Scientist: The target is a ParE-like toxin domain-containing protein from Verrucomicrobiota: MTIPSSGTQEFWQLYRALPLPVRMLARKNYALWSANAFHPSLHFKSIGKPNWSVRVGDHYRAVGKFTGDSFLWQWIGTHEDYNKRF

The starting design is a 67-residue minibinder: SELKTINKIKKIQAKIKKSVFSLIDKYKEAKKGNLSSKEKYLVRKIEDYLYMVQDSLDIIEAAIKKQ

Predicted complex (target, then binder):
């Protein structure tokens, strides 16, 4: 059974603003995360309560949190913006 | 043409998405914001799928333009 997940409105707004190649990579990484959340290339890790992050290529990051039995994607953006915000 | 077809489908999807968001808003209003955890998840999941279809149509359009 995969970890159930959903996105916030803010996550989808940020996602839609990404370049198409980055959105395609994010979808590939989401498929990988669904199959194995701890796949080495994702670097899925806690970055301080309540936040967890994954890599989307070298230059992008996505952030979310566990909410009960599911995972809620809250943010996606450049690695630079990630360093400023998290 | 393929581009005409994909653009028609994108317009239809946009209308469906707007209608589904409107229905979700009415449901939330009728419940006075008192959604269960399961209801909140299902609403978000419906929204996820609408955004994913939109995204898939953008990808298909880009592939058509490259051929």

Where do they meet?

Colleague: The binder's second helix lies along the target from Pro4 and the strand residues Ser5, Ser6, Gly7, Ser70 and Leu72 to a helical surface bearing Gln9, Trp12, Tyr15, Arg16, Arg23, Met24 and Arg27. The structures and binding effects, however plausible, are computed rather than measured.

Scientist: In the binder, Arg44 rests against target Ser6 and Leu72, Tyr51 contacts target Gln9, Trp12 and Arg16, and Asp55 bonds with target Tyr15, Arg23 and Arg27. What's the likely effect of R44G, Y51F and D55Y together?

Colleague: Likely a large loss in binding. No reliable bound structure emerges. Removing Asp55's salt bridges to the two arginines is a plausible cause, though this trial can't separate the edits.

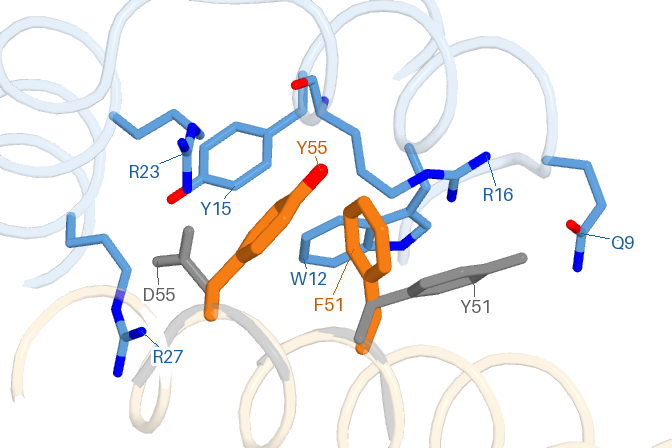
Y51F and D55Y on the earlier pose, with old side chains gray, new ones orange, and target Gln9, Trp12, Tyr15, Arg16, Arg23 and Arg27 blue. Only one of the repeated predictions is pictured each time, with dashes for its possible hydrogen bonds; the text follows the consensus of the predictions, so the two can differ.

Scientist: Binder Gln54 only grazes target Arg16. In which direction does Q54E shift affinity?

Colleague: Upward; affinity likely rises, and this becomes the running best. Glu54 forms a salt bridge with Arg16. Glutamate is about the size of glutamine, so the added negative charge probably explains the gain.

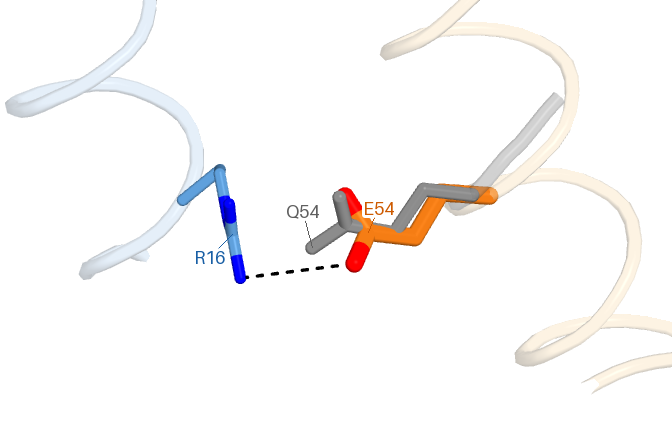
Q54E beside target Arg16.

Scientist: Binder Asp48 sits against target Ser6 and hydrogen-bonds to target Trp12 and the Gly7 backbone. How do you rate D48N with R44S and E54W, which replace the partners of target Ser6, Leu72 and Arg16?

Colleague: Strongly negative, most likely. The binder has no dependable placement. Tryptophan can't keep the new salt bridge, and asparagine swaps a hydrogen-bond acceptor for a donor, which may suit Gly7 and Trp12 poorly.

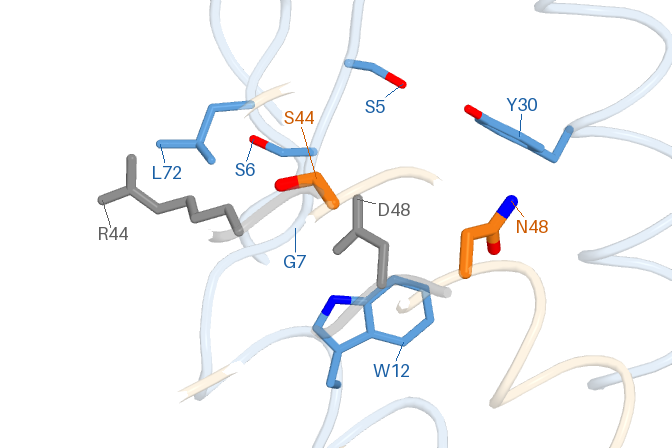
D48N and R44S near target Ser6, Gly7, Trp12 and Leu72.

Scientist: R44K, D48N and Y51R alter the side chains meeting target Ser6, Gly7, Gln9, Trp12, Arg16 and Leu72. Should this variant bind worse than the running best?

Colleague: Yes, it should bind far worse. Its contacts are uncertain, but binder Arg51 would replace an aromatic ring with a positive charge near target Arg16, plausibly causing repulsion. D48N may contribute too.

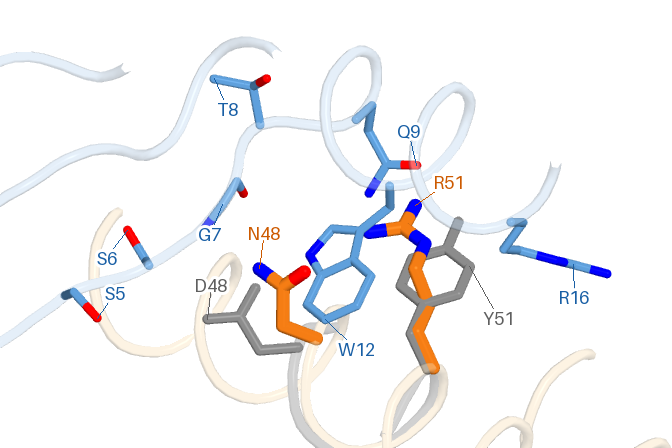
D48N and Y51R on the earlier pose, near target Gly7, Gln9, Trp12 and Arg16.

Scientist: Binder Lys45 hydrogen-bonds to the target's Ser5 backbone, Glu54 pairs with its Arg16, and Ile59 leans on its Met24. Should K45N, E54S and I59Y go into affinity maturation?

Colleague: No; they are predicted to undermine binding severely. No convincing complex forms. Shorter side chains may miss both polar partners, and tyrosine may be too bulky beside Met24.

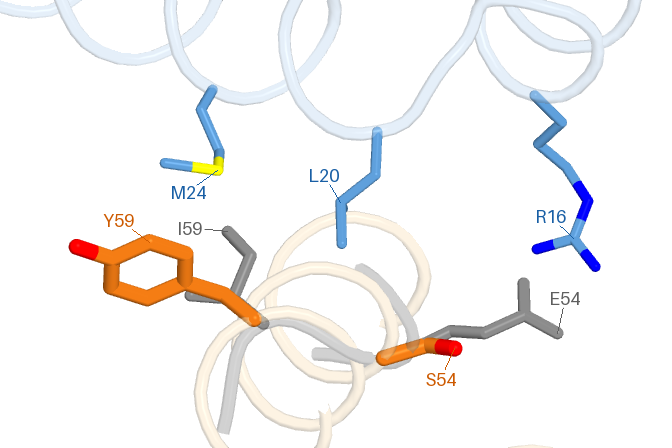
I59Y and E54S with target Arg16, Leu20 and Met24.

Scientist: Binder Lys40 has no lasting contact with the target. Could K40E weaken the interaction?

Colleague: Unlikely; it should stay similar, and the edit isn't kept. Glu40 finds no partner either, suggesting that negative charge does little unless it is well placed.

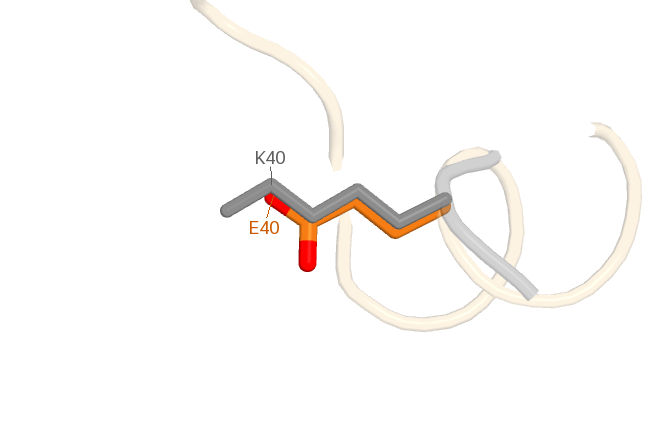
K40E, with no target residue near enough to draw.

Scientist: Binder Tyr41 lies against target Pro4, Ser6 and Ser70. What's the likely effect of Y41F?

Colleague: Likely no real change, so the running best stands. Phe41 covers the same patch plus target Ser5, suggesting the hydroxyl is dispensable. Binder Glu54 also loses its bridge to target Arg16 in this model, and the contacts don't explain why that costs nothing apparent.

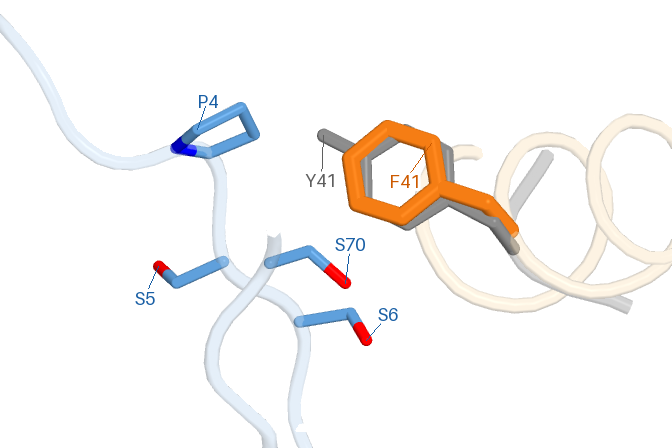
Y41F against target Pro4, Ser5, Ser6 and Ser70.

Scientist: Binder Phe21 brushes target Gln9, Tyr41 covers that Pro4 patch, and Asp58 pairs with target Arg23. Which way do F21H, Y41N and D58I shift affinity?

Colleague: Downward; affinity likely drops sharply. The bound arrangement is unresolved. Asparagine offers less packing surface than a ring, and isoleucine can't form a salt bridge, so both ends of the interface may suffer.

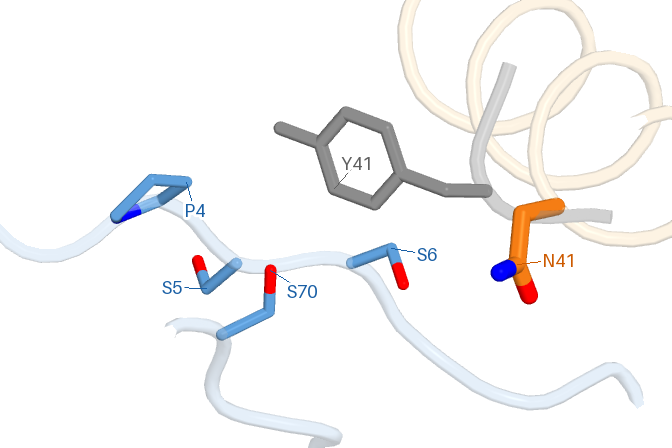
Y41N beside target Pro4, Ser5, Ser6 and Ser70.

Scientist: Rate Y41K, D48S and E54S. The old residues meet the target's Pro4 patch, its Gly7 and Trp12, and its Arg16, respectively.

Colleague: Very negative, most likely. Binder Ser48 keeps the aspartate's contacts, but Lys41 only skims target Thr67 and Ser70, and Ser54 has no partner. Elsewhere, binder Arg44 leaves target Leu72, while binder Phe21 and Lys28 settle against target Arg16 and Gln9. Those additions apparently can't make up for the missing ring and acids.

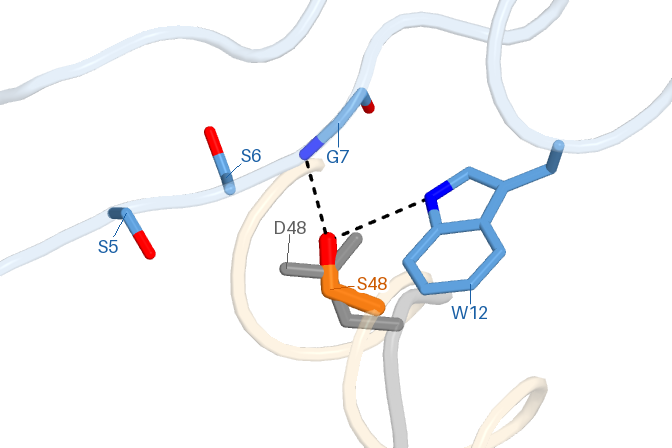
D48S with target Ser5, Ser6, Gly7 and Trp12.

Scientist: Lys17, on the binder's first helix, sits near the similarly charged target Arg16. Should K17S bind worse than the running best?

Colleague: No, it should bind about the same, and it isn't adopted. Ser17 makes no persistent contact. Any repulsion it relieves was probably minor.

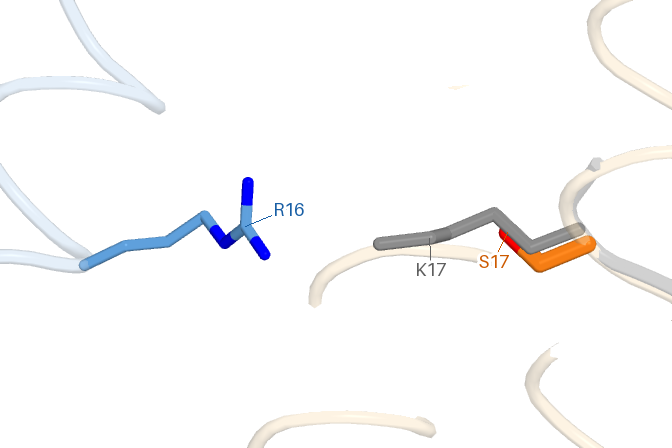
K17S near target Arg16.

Scientist: Binder Asn34 is in a loop without stable target contacts, Tyr41 covers the target's Pro4 patch, and Ser56 hydrogen-bonds to target Arg27. Should N34K, Y41F and S56D go forward?

Colleague: Yes; they are predicted to boost binding, and all join the running best. Asp56 makes a salt bridge with Arg27, Phe41 keeps the patch covered, and Lys34 stays unengaged. Since Y41F alone was neutral, the new charge pair is the likeliest explanation, though it isn't tested separately.

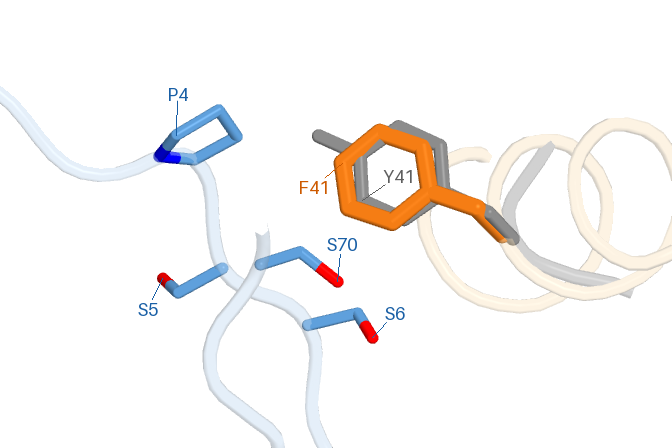
Y41F with target Pro4, Ser5, Ser6 and Ser70.

Scientist: Binder Phe41 now covers that patch, Lys45 hydrogen-bonds to target Ser5 and Tyr30, and Asp55 bridges target Arg23 and Arg27. Could F41H, K45L and D55R weaken the interaction?

Colleague: Yes, they likely weaken it greatly. There is no trustworthy structure, but Arg55 would face two positive side chains, and the Leu45 side chain can't hydrogen-bond. Either could be costly.

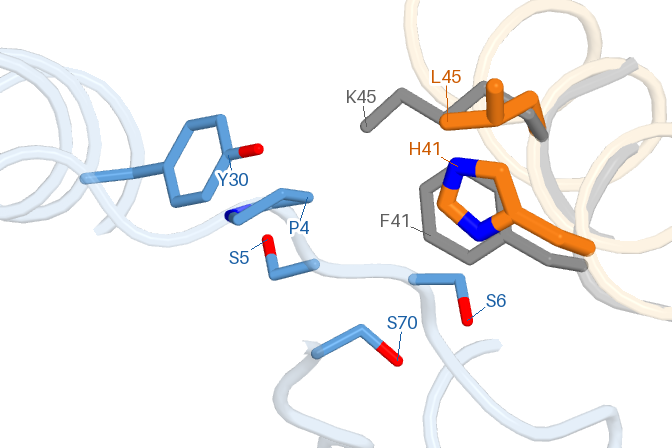
F41H and K45L on the earlier pose, near target Pro4, Ser5, Ser6, Tyr30 and Ser70.

Scientist: Binder Arg44 touches target Ser6 and Leu72, while Asp55 and Asp58 share target Arg23. What's the likely effect of R44L, D55S and D58S?

Colleague: Likely a large loss in binding. The binder finds no clear seat. Serine has neither aspartate's charge nor its reach, so Arg23 would probably lose both its partners.

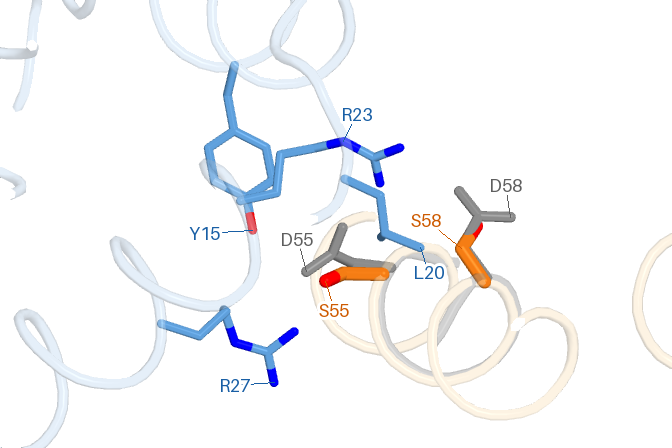
D55S and D58S on the earlier pose, near target Tyr15, Leu20, Arg23 and Arg27.

Scientist: Binder Asp55 hydrogen-bonds to target Tyr15 besides bridging Arg23 and Arg27. Predict the direction for D55Y alone.

Colleague: Downward; affinity likely falls steeply. This single edit is enough to leave no credible complex. A compact carboxylate can serve several polar partners at once, whereas a bulky, neutral tyrosine presumably breaks the salt bridges and may crowd the site.

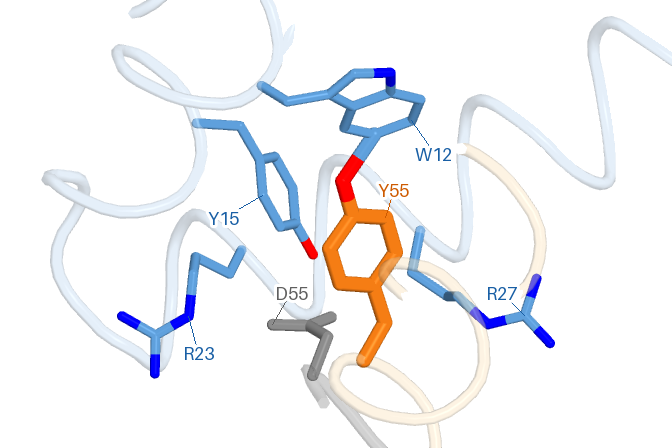
D55Y among target Trp12, Tyr15, Arg23 and Arg27.

Scientist: Binder Phe41 covers the target's Pro4 patch, Glu54 pairs with target Arg16, and Ala62 just reaches target Leu20. How do F41V, E54R and A62P rate?

Colleague: Strongly negative, most likely. The new contacts can't be assigned, and each edit is suspect: valine covers less surface, arginine could repel Arg16, and proline tends to disrupt a helix.

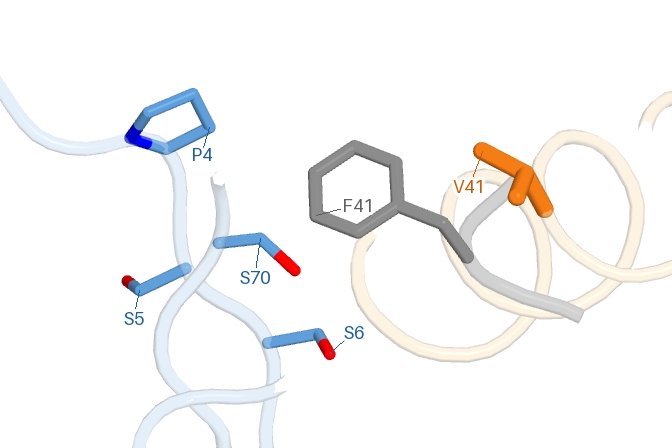
F41V on the earlier pose, near target Pro4, Ser5, Ser6 and Ser70.

Scientist: Binder Phe21 grazes target Gln9, Glu47 hydrogen-bonds to it, and Arg44 rests on target Ser6 and Leu72. Should the F21L, R44N and E47G variant bind worse than the running best?

Colleague: No, it should bind better, and it becomes the running best. Leu21 still grazes Gln9, Asn44 sits against target Gly7, and Gly47 lightly touches target Gln9 and Trp12. Binder Met52 loses its packing with Trp12, but binder Asp55 and Asp58 both gain salt bridges to target Arg16. Smaller side chains may let the helix settle into better charge pairing, though no single edit can be credited.

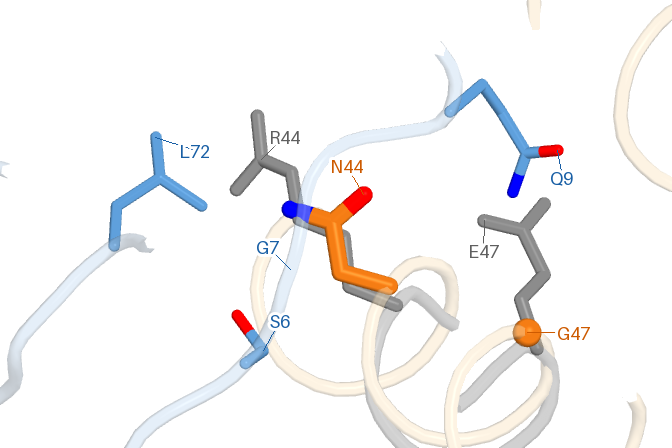
R44N and E47G near target Ser6, Gly7, Gln9 and Leu72.

Scientist: Binder Ile9 and Lys40 have no regular target partners, while Phe41 meets target Pro4, Ser5, Ser6 and Ser70. Should I9L, K40E and F41Y go into affinity maturation?

Colleague: Optional; predicted binding seems unaffected, and they aren't carried forward. Leu9 and Glu40 remain unengaged, and Tyr41 covers the same residues. Either ring seems to suit this patch.

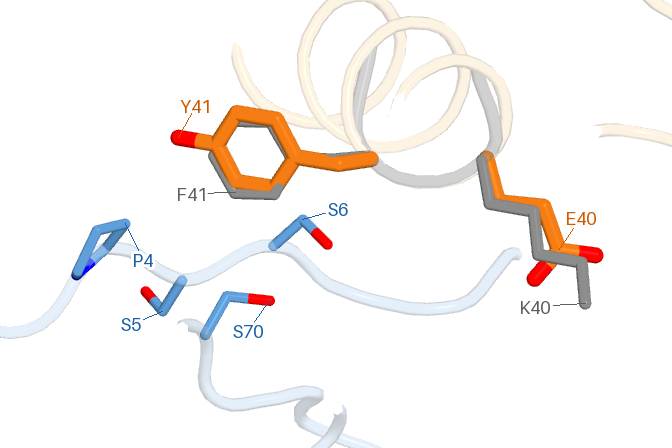
F41Y and K40E, with target Pro4, Ser5, Ser6 and Ser70.

Scientist: Binder Leu21 brushes target Gln9, Phe41 covers the same patch, and Asp48 hydrogen-bonds to target Gly7 and Trp12. Could L21A, F41Y and D48E weaken the interaction?

Colleague: Yes, they likely weaken it severely. No binding mode is well supported. Tyrosine is tolerated at 41, so suspicion falls on glutamate, whose extra carbon may misplace the carboxylate. L21A can't be excluded, however.

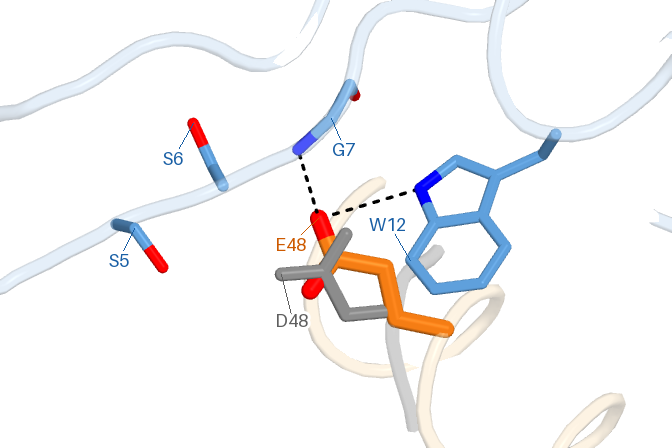
D48E beside target Ser5, Ser6, Gly7 and Trp12.

Scientist: Which design is best overall?

Colleague: The one carrying F21L, N34K, Y41F, R44N, E47G, Q54E and S56D. It has a confidently modelled interface and is predicted to bind far better than the start. Its sequence is: SELKTINKIKKIQAKIKKSVLSLIDKYKEAKKGKLSSKEKFLVNKIGDYLYMVEDDLDIIEAAIKKQ

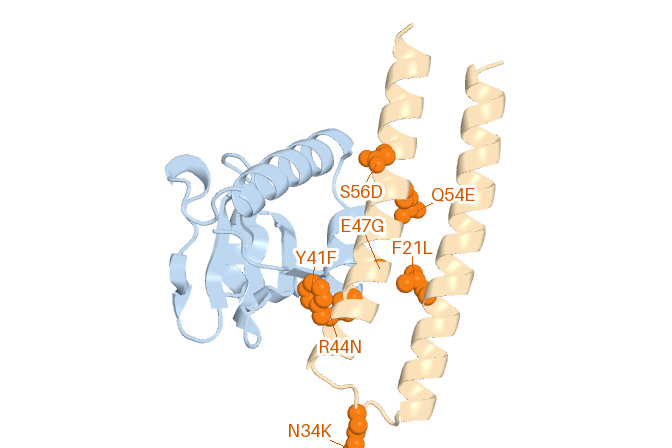
The final complex, with the target pale blue, the binder pale orange, and side chains that differ from the start as orange spheres.

Scientist: What does this target want from a binder?

Colleague: The predictions favor a helix with acids facing target Arg16, Arg23 and Arg27, supplied by binder Glu54, Asp55, Asp56 and Asp58. Single edits support Glu54 and Asp55, while the case for the other two rests on combined edits and contacts.

They also favor phenylalanine or tyrosine at binder position 41 over target Pro4, and keeping Asp48 beside target Gly7 and Trp12, although that position never changes alone. Binder Lys45, Tyr51, Met52 and Ile59 supply further hydrogen bonds and packing, and positions 44 and 47 can be smaller.

They argue against a bulky, neutral residue at 55, and against combinations that strip the acids, remove the ring at 41, put proline in the helix or aim positive charge at the arginines. Extra negative charge without a partner, as at position 40, brings no predicted gain.